Scientist: The target is a stress-response A/B barrel domain-containing protein from Gammaproteobacteria: MIRHILLIKFKASVQSSQITAVKTLFETMPDKIEGVVDVEWGLNDSPEGMNKNFTHAVLMTFADEAARARYLPHPQHEALKEEFVPLLDDIIVFDYPV

The starting nanobody, numbered sequentially along its chain, is: EVQLVESGGGLVQPGGSLRLSCAASGFTLSRSFMSWVRQAPGKGLEWIGRIGPTGVTNYNPSLESLVTISRDNSKNTLYLQMNSLRAEDTATYYCARNSDFAGKSVEDLDYWGQGTTVTVSS

This is the structural model for those sequences.
Amino acid sequence: MIRHILLIKFKASVQSSQITAVKTLFETMPDKIEGVVDVEWGLNDSPEGMNKNFTHAVLMTFADEAARARYLPHPQHEALKEEFVPLLDDIIVFDYPV
Amino acid sequence: EVQLVESGGGLVQPGGSLRLSCAASGFTLSRSFMSWVRQAPGKGLEWIGRIGPTGVTNYNPSLESLVTISRDNSKNTLYLQMNSLRAEDTATYYCARNSDFAGKSVEDLDYWGQGTTVTVSS
């Protein structure tokens, strides 16, 4: 399996309703793309003062490398990016095998 | 039951403006990708554009300068603003729900309204 982590900083102009829509789009990916095993969405509530203004996280799990390779160019993922990427001030992407 | 009802069509002079409405029921419009499509008399269907759940819009490049898609989530209503209208913009205008996130054509639409007719004439 592969973990795919997104740490998200939204633009200051982004409304809470837009963030909720992005959450829903991510959470539908297991149903739309073969090999997307799971998606978790969370608020950054770390109390340590090291958040660097990243407020949200996505943890996506792929079945294997082939599943990730199908996901990245997939039309459903491209449509998700069209909705998501314009809202970003910054993003960190971190992948690792498990 | 999913329903879409367009309104706001009518007669408008060349160079005029018009805003069409699409009232949605049976689903939450703000969680869907929604499209506008038109059909001129004797012509095929022409995809105008869409709005996604975050409010991001995508337009047919040939119409991008003439149209604006928006929505009011509190009224579950989609809008099409049209400006600088020409005789060739005479058509029946439909709102429709996208069946597929990736879709930017008429083949990707699963539910359609009945249409509202716009006539651009002196």
């Amino acid at each position: 399996m592969i973990r795919h982590i997104l740490l998200i900083k939204f633009k200051a102009s982004v409304q809470s309703s837009q963030i909720t829509a992005v959450k829903t789009l991510f959470e539908t990916m297991p149903d739309k793309i073969e090999g997307v095993v799971d998606v978790e969405w969370g608020l950054n509530d770390s109390p340590e003062g090291m958040n660097k203004n990243f407020t949200h996280a996505v943890l996506m799990t792929f079945a294997d490398e082939a599943a990730r390779a199908r996901y990245l160019p997939h039309p459903q993922h491209e449509a998700l990016k069209e909705e998501f990427v314009p809202l970003l001030d910054d993003i960190i992407v971190f992948d690792y095998p498990v | 039951e999913v329903q879409l009802v367009e309104s706001g069509g009518g007669l408008v002079q060349p160079g005029g403006s018009l805003r069409l409405s699409c009232a949605a029921s049976g689903f939450t419009l703000s969680r869907s990708f929604m499209s506008w499509v038109r059909q001129a008399p004797g012509k095929g269907l022409e995809w105008i554009g869409r709005i996604g759940p975050t409010g991001v819009t995508n337009y047919n490049p040939s119409l991008e300068s003439l149209v604006t898609i928006s929505r009011d989530n509190s009224k579950n209503t989609l809008y099409l603003q049209m400006n600088s209208l020409r005789a060739e913009d005479t058509a029946t205008y439909y709102c429709a729900r996208n069946s597929d996130f990736a879709g930017k054509s008429v083949e990707d639409l699963d539910y359609w309204g009945q249409g509202t007719t716009v006539t651009v004439s002196s």

Colleague: Every structure and binding outcome here is computed rather than measured.

Scientist: The first step is R50→D, G52→M and P53→S in the binder's CDR2. R50 forms a salt bridge with target E82, while G52 grazes target E83 and P53 rests against it. Would ordering this be expected to give me a better binder?

Colleague: No, a far worse one is predicted, with no reliable placement on the target. Aspartate may repel target E82, though the swaps can't be judged separately. The start remains the incumbent.

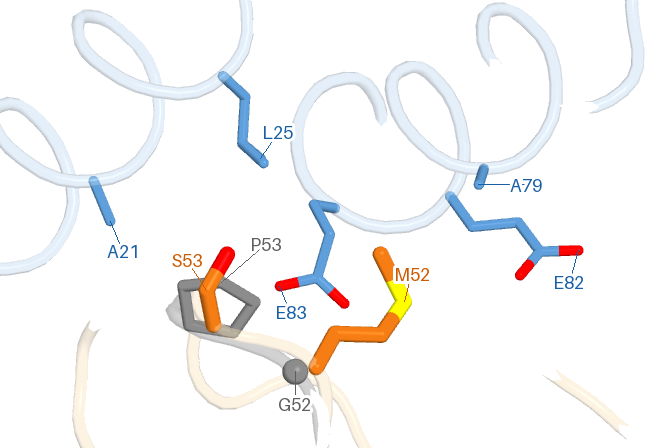
G52→M and P53→S are overlaid on the earlier pose near target L25, E82 and E83, with old side chains gray, new ones orange and target residues blue. These views use one predicted model apiece and draw its polar contacts as dashes; some don't hold up in repeat predictions, and the text doesn't count them.

Scientist: Take G52→E, N58→P and D100→I. G52 and N58 brush target E83 and E82 respectively, and D100 in CDR3 hydrogen-bonds to target Q76. True or false: this is predicted to bind less well than the incumbent.

Colleague: True, far less well in the prediction, and no clear pose emerges. An acid beside target E83, a proline constraining the backbone and a lost hydrogen bond could each contribute.

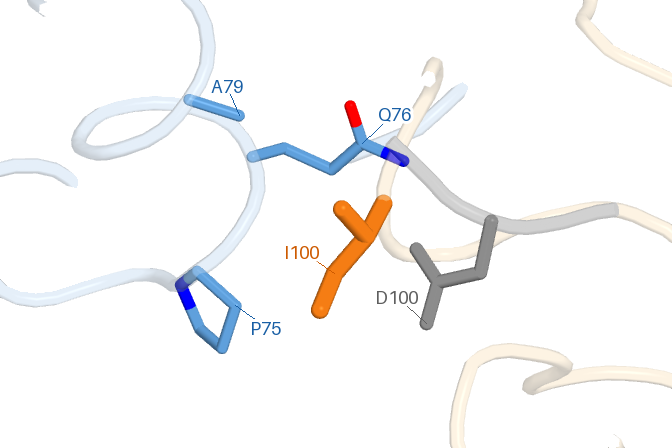
D100→I is shown with target P75, Q76 and A79.

Scientist: Would one anticipate weaker predicted binding from P53→L alone, replacing the proline against target E83?

Colleague: No, better binding is predicted, and this becomes the incumbent. L53 lies against target T24 and L25 and makes a backbone hydrogen bond to E83, though binder F101 loses its packing with target Q76. Leucine probably reaches nonpolar helix surface while supplying the backbone NH that proline lacks.

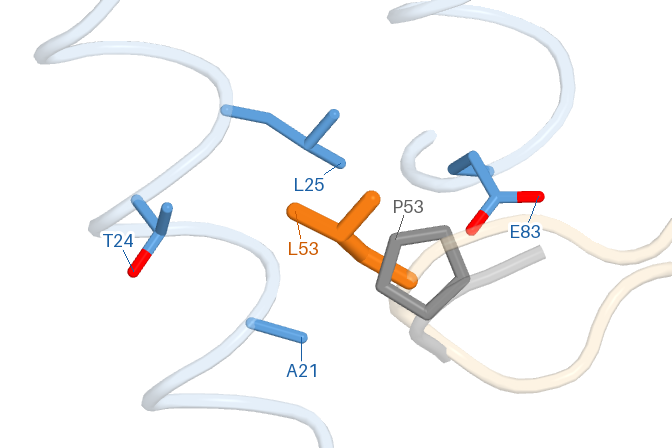
P53→L is shown with target T24, L25 and E83.

Scientist: R31→T changes a CDR1 residue that skims target T24, and L53→P removes the leucine contacting target T24, L25 and E83. Keep or toss?

Colleague: Toss; predicted binding worsens. T31 meets target T24, and P53 meets A21, L25 and E83, but the backbone hydrogen bond goes, as does binder K104's salt bridge to target E82. Undoing the leucine's gain is the likeliest cause.

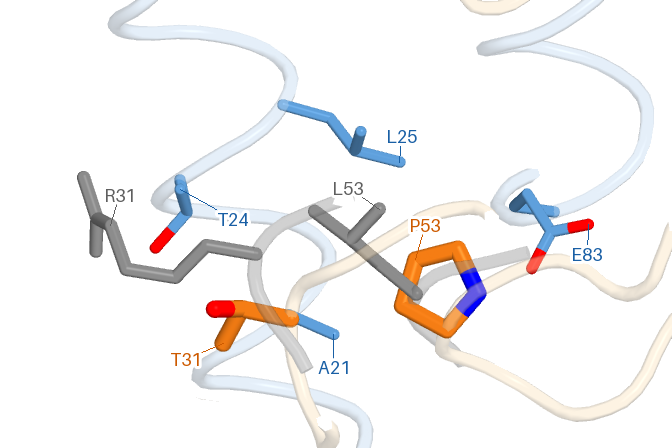
L53→P and R31→T appear beside target A21, T24, L25 and E83.

Scientist: Do M34→T and L53→F leave predicted binding intact? M34 has no lasting target contact, and L53 sits on target T24 and L25.

Colleague: No, they impair modelled binding. T34 stays out of contact, while F53 keeps leucine's partners and adds target T28. Binder R31 and F33 gain contacts, but F33 leaves target L25 and binder F101 leaves target M29. The ring may displace its neighbours, or T34 may disturb the nanobody's core.

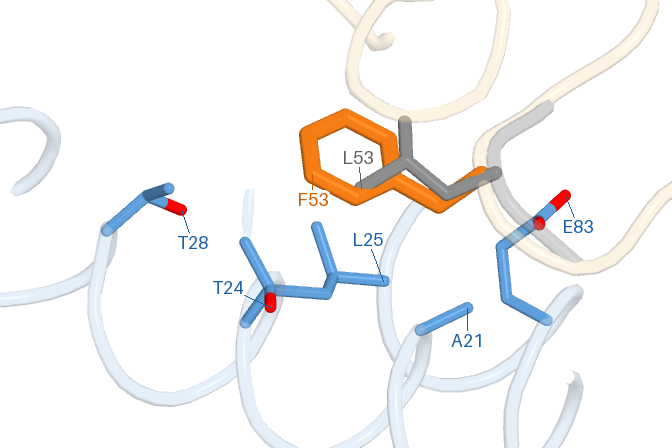
L53→F is shown among target T24, L25, T28 and E83.

Scientist: R31 only grazes target T24, but T54 hydrogen-bonds with target E83 through backbone and side chain and nestles against L87. Would ordering R31→L with T54→F give me a better predicted binder?

Colleague: No, a far worse one is expected, with no dependable pose. Phenylalanine lacks threonine's hydroxyl and may be too large here, though its effect isn't isolated.

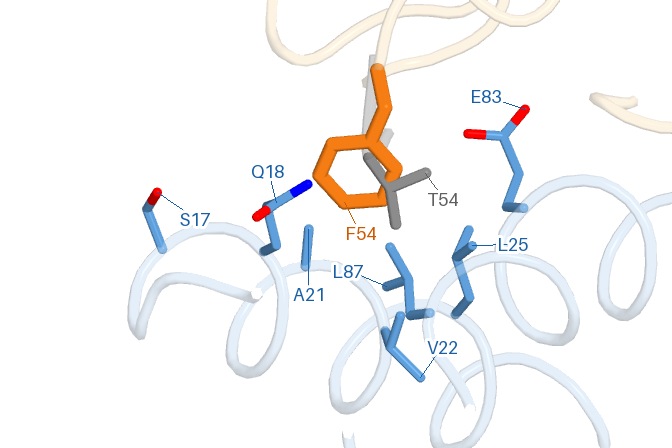
T54→F is shown among target Q18, A21, E83 and L87.

Scientist: True or false: R31→Y alone, at that glancing contact with target T24, weakens predicted binding.

Colleague: True, computed binding is weaker. Y31 finds no steady partner, and so small a change in contacts doesn't explain the decline.

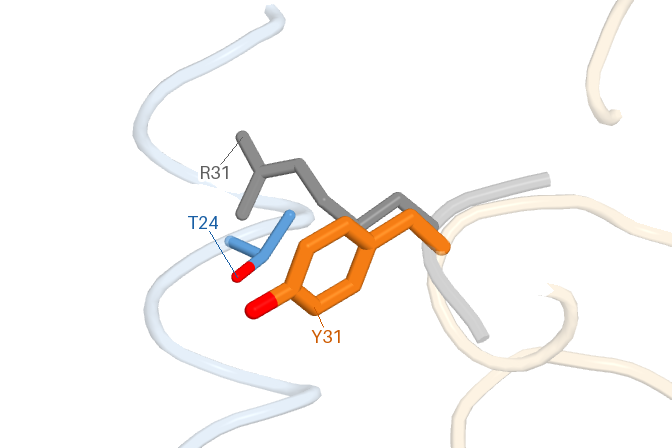
R31→Y appears beside target T24.

Scientist: Would one anticipate weaker modelled binding with N58→F and A102→G? N58 lightly touches target E82, and A102 leans on target P75.

Colleague: No, far better binding is predicted, and both swaps join the incumbent. F58 packs against target E82, while G102 just brushes A79. Binder D100 gains a salt bridge to target K32, and binder K104 loses its bridge to E82. The ring may cover the glutamate's nonpolar stem while glycine lets CDR3 settle, but neither earns the credit alone.

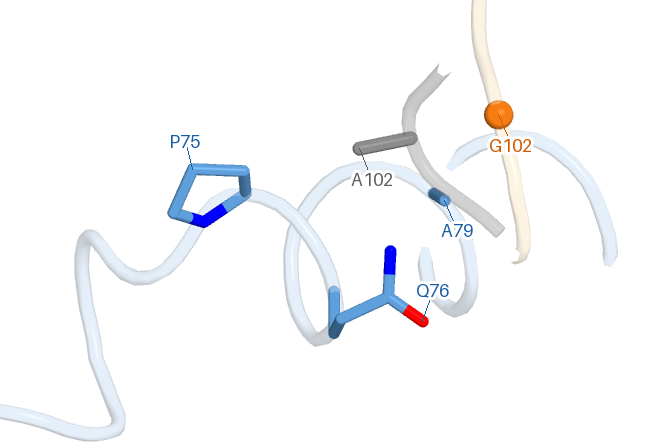
A102→G is shown with target P75, Q76 and A79.

Scientist: F101 lies against target L25, T28, M29 and K32, with a backbone hydrogen bond to Q76. Binder K104 now hardly reaches target E82. F101→L with K104→H: keep or toss?

Colleague: Toss; predicted binding falls sharply. L101 contacts target K32 and Q76 and keeps the backbone bond, but loses L25, T28 and M29. H104 hydrogen-bonds to target E82. Leucine seems too small to cover the ring's patch.

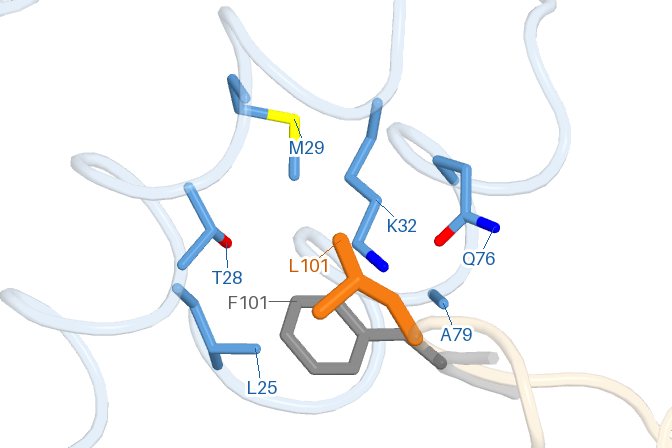
F101→L is shown among target L25, T28, M29, K32 and Q76.

Scientist: Do R31→S and R50→G leave computed binding intact? They remove the arginines that skim target T24 and pair with target E82, respectively.

Colleague: No, they are predicted to impair it. Neither new residue holds a target contact. Binder F33 loses target L25 and E83, and binder T54 loses its bond to E83's backbone. Losing R50's salt bridge plausibly matters, even though binder K104 regains its own.

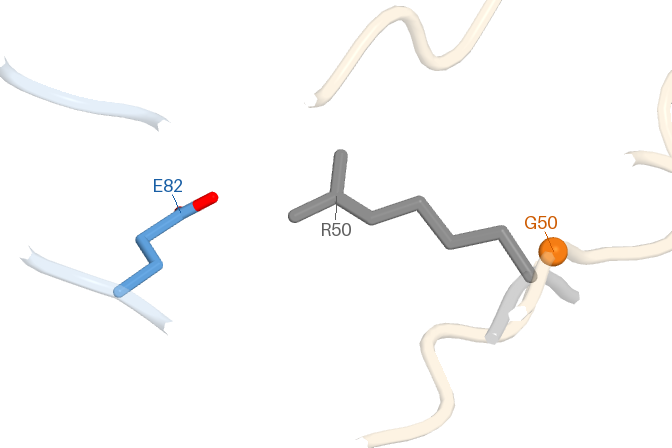
R50→G appears beside target E82.

Scientist: Would ordering F101→S alone be expected to give me a better binder? It takes the ring off target L25, T28, M29 and K32.

Colleague: No, a far worse one in the model. S101 merely grazes target P75, Q76 and A79. Nearby contacts rearrange, and binder D100 loses its salt bridge to target K32. This single swap suggests that the ring both covers the patch and positions the loop.

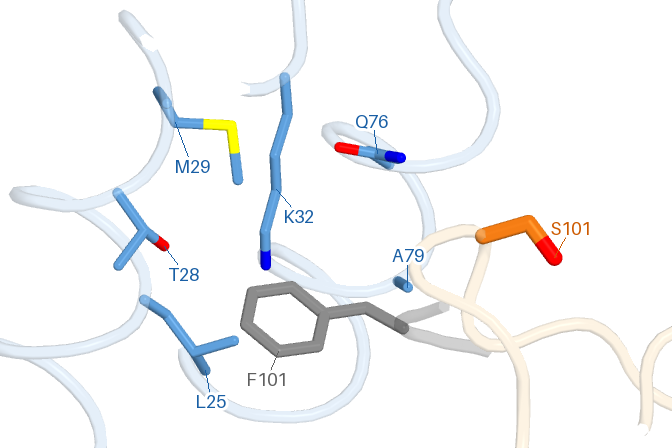
F101→S is shown among target L25, M29, K32, Q76 and A79.

Scientist: Consider L53→P with V56→R. Both old residues contact target E83, and L53 also covers target T24 and L25. True or false: modelled binding falls below the incumbent's.

Colleague: True, far below by prediction, with no trustworthy pose. Proline presumably forfeits leucine's packing and backbone bond again, while arginine's share is unclear.

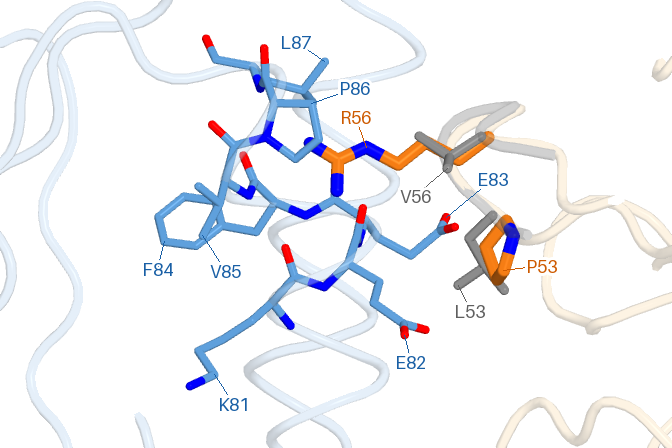
L53→P and V56→R are overlaid on the earlier pose near target E82, E83, P86 and L87.

Scientist: Would one anticipate weaker computed binding from F58→N and D100→S? F58 rests on target E82, while D100 pairs with target K32 and hydrogen-bonds to Q76.

Colleague: Yes, predicted binding is weaker. N58 hydrogen-bonds to target E82, and S100 to target K32 and Q76. Binder F33 and F101 slip off target L25 and K32 respectively. The hydrogen bonds apparently don't repay the lost packing and charge pair.

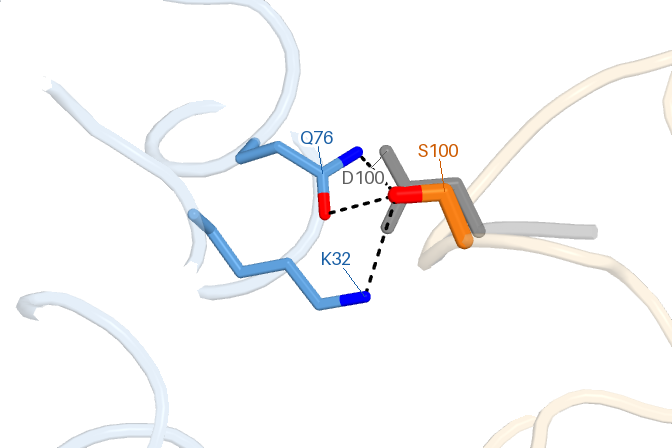
D100→S is shown with target K32 and Q76.

Scientist: M34→T, V56→R and F58→H: keep or toss? M34 has no steady target partner, V56 touches target E83, and F58 covers target E82.

Colleague: Toss; computed binding worsens. R56 lies along target E83 and P86 and hydrogen-bonds to E82's backbone, but T34 and H58 make no lasting contact. Binder F33 loses target L25, and binder T54 loses its bond to E83's backbone. Those losses, with F58's packing, may outweigh arginine's gains.

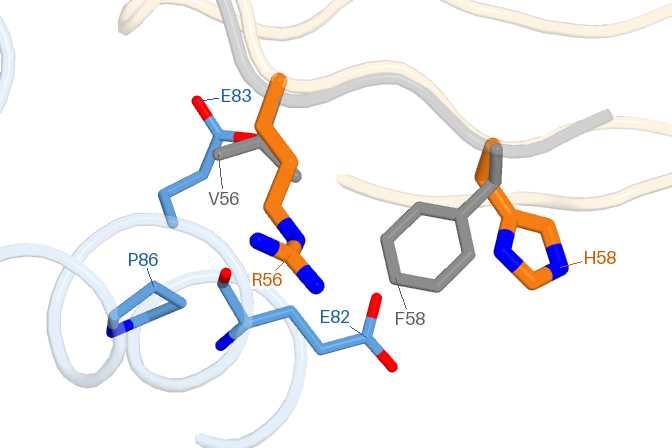
V56→R and F58→H appear beside target E82, E83 and P86.

Scientist: Would ordering D100→N, F101→V and K104→R give me a better predicted binder? D100 engages target K32 and Q76, F101 covers the patch around target M29, and K104 brushes target E82.

Colleague: No, a far worse one is predicted. N100 hydrogen-bonds to target Q76 but loses K32, and V101 reaches only target Q76 and A79. R104 forms a salt bridge with target E82, which seemingly can't replace the ring and the acid.

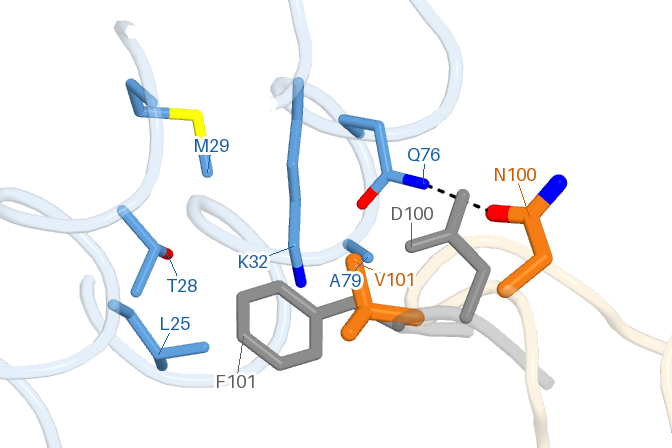
F101→V and D100→N are shown among target M29, K32, Q76 and A79.

Scientist: R31 and G102 make only glancing contact with target T24 and A79, respectively. True or false: R31→K with G102→A weakens modelled binding.

Colleague: True, and the predicted loss is large. K31 has no steady partner, and A102 returns to target P75. Binder D100's bridge to target K32 breaks as binder K104's bridge to target E82 returns. That supports the idea that glycine helps seat CDR3, although K31 could contribute to the loss.

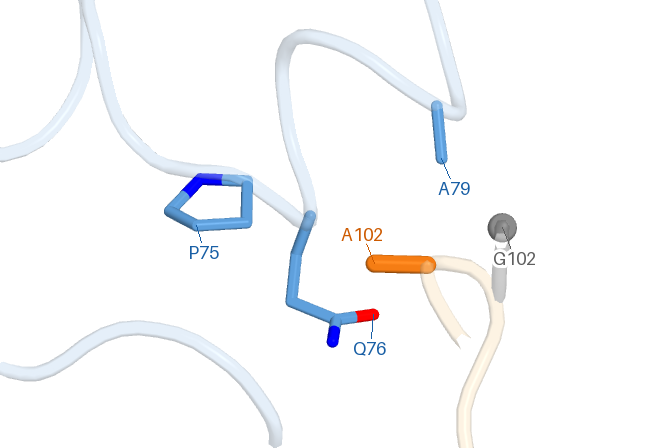
G102→A is shown with target P75, Q76 and A79.

Scientist: Would one anticipate weaker predicted binding from V56→R and D100→K? V56 sits against target E83, and D100 holds target K32 and Q76.

Colleague: Yes, computed binding is much weaker. R56 contacts target E83 and bonds to E82's backbone, while K100 only leans on target Q76. Binder T54 loses hydrogen bonds to target Q18 and E83's backbone. Turning the attraction to target K32 into repulsion probably hurts, and arginine may also unsettle CDR2.

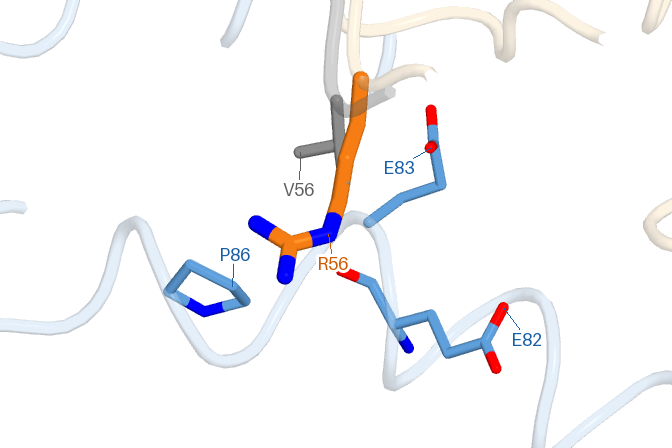
V56→R is shown with target E82, E83 and P86.

Scientist: R31→M, V56→I and F101→Y: keep or toss? R31 skims target T24, V56 touches target E83, and F101 covers target L25, T28, M29 and K32.

Colleague: Keep; predicted binding improves, making this the incumbent. M31 settles against target T24, and I56 spans E83 and P86. Y101 retains target L25, M29, K32 and the backbone bond to Q76, and now hydrogen-bonds to T28. Binder K104 regains its salt bridge, while binder F33 loses target L25. Extra nonpolar contact and a hydroxyl on the preserved ring could all help, but their shares are unknown.

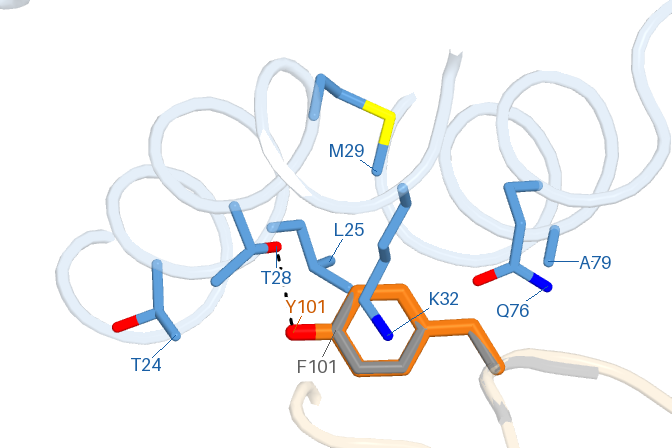
F101→Y is shown among target L25, T28, M29, K32 and Q76.

Scientist: Do F33→M, L53→K and Y101→H leave predicted binding intact? F33 rests on target E83, L53 on target T24 and L25, and Y101 on target L25, M29 and K32.

Colleague: No, modelled binding is severely impaired, and no convincing pose remains. A charge and a smaller, more polar ring probably suit the surface around target L25 poorly, though M33 may share the blame.

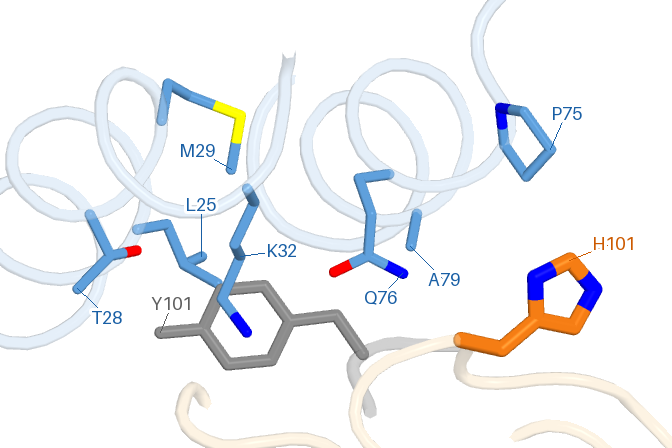
Y101→H is overlaid on the earlier pose near target L25, T28, M29 and K32.

Scientist: Which design comes out best overall?

Colleague: The incumbent carrying R31→M, P53→L, V56→I, N58→F, F101→Y and A102→G. It is predicted to bind far better than the start, with a confidently modelled interface: EVQLVESGGGLVQPGGSLRLSCAASGFTLSMSFMSWVRQAPGKGLEWIGRIGLTGITFYNPSLESLVTISRDNSKNTLYLQMNSLRAEDTATYYCARNSDYGGKSVEDLDYWGQGTTVTVSS

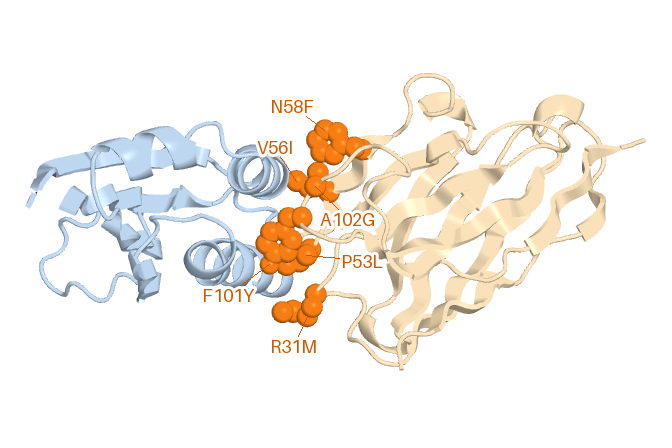
The final complex shows the target in pale blue and the binder in pale orange, with side chains that differ from the start as orange spheres.

Scientist: So what does this target want from a binder?

Colleague: The predictions favor nonpolar cover for its helices, flanked by matching charges. In the binder's CDR3, that means phenylalanine or tyrosine at 101 over target L25, M29 and K32, aspartate at 100 to pair with K32, and probably glycine at 102 to seat the loop.

In CDR2, they favor leucine at 53 against target T24 and L25, threonine at 54 bonding to target E83, and a branched nonpolar residue at 56. Binder R50 and F58 engage target E82 through charge and packing. In CDR1, M31 and F33 rest on target T24 and E83. Binder K104's salt bridge appears in winners and losers alike, so it is a poor guide.

The predictions argue against shrinking binder position 101, proline at 53, tyrosine at 31, bulk at 54, arginine at 56, and removing or reversing the charges at 50 and 100. The case is firmest for leucine at 53 and the ring at 101, since most other preferences come from swaps made together.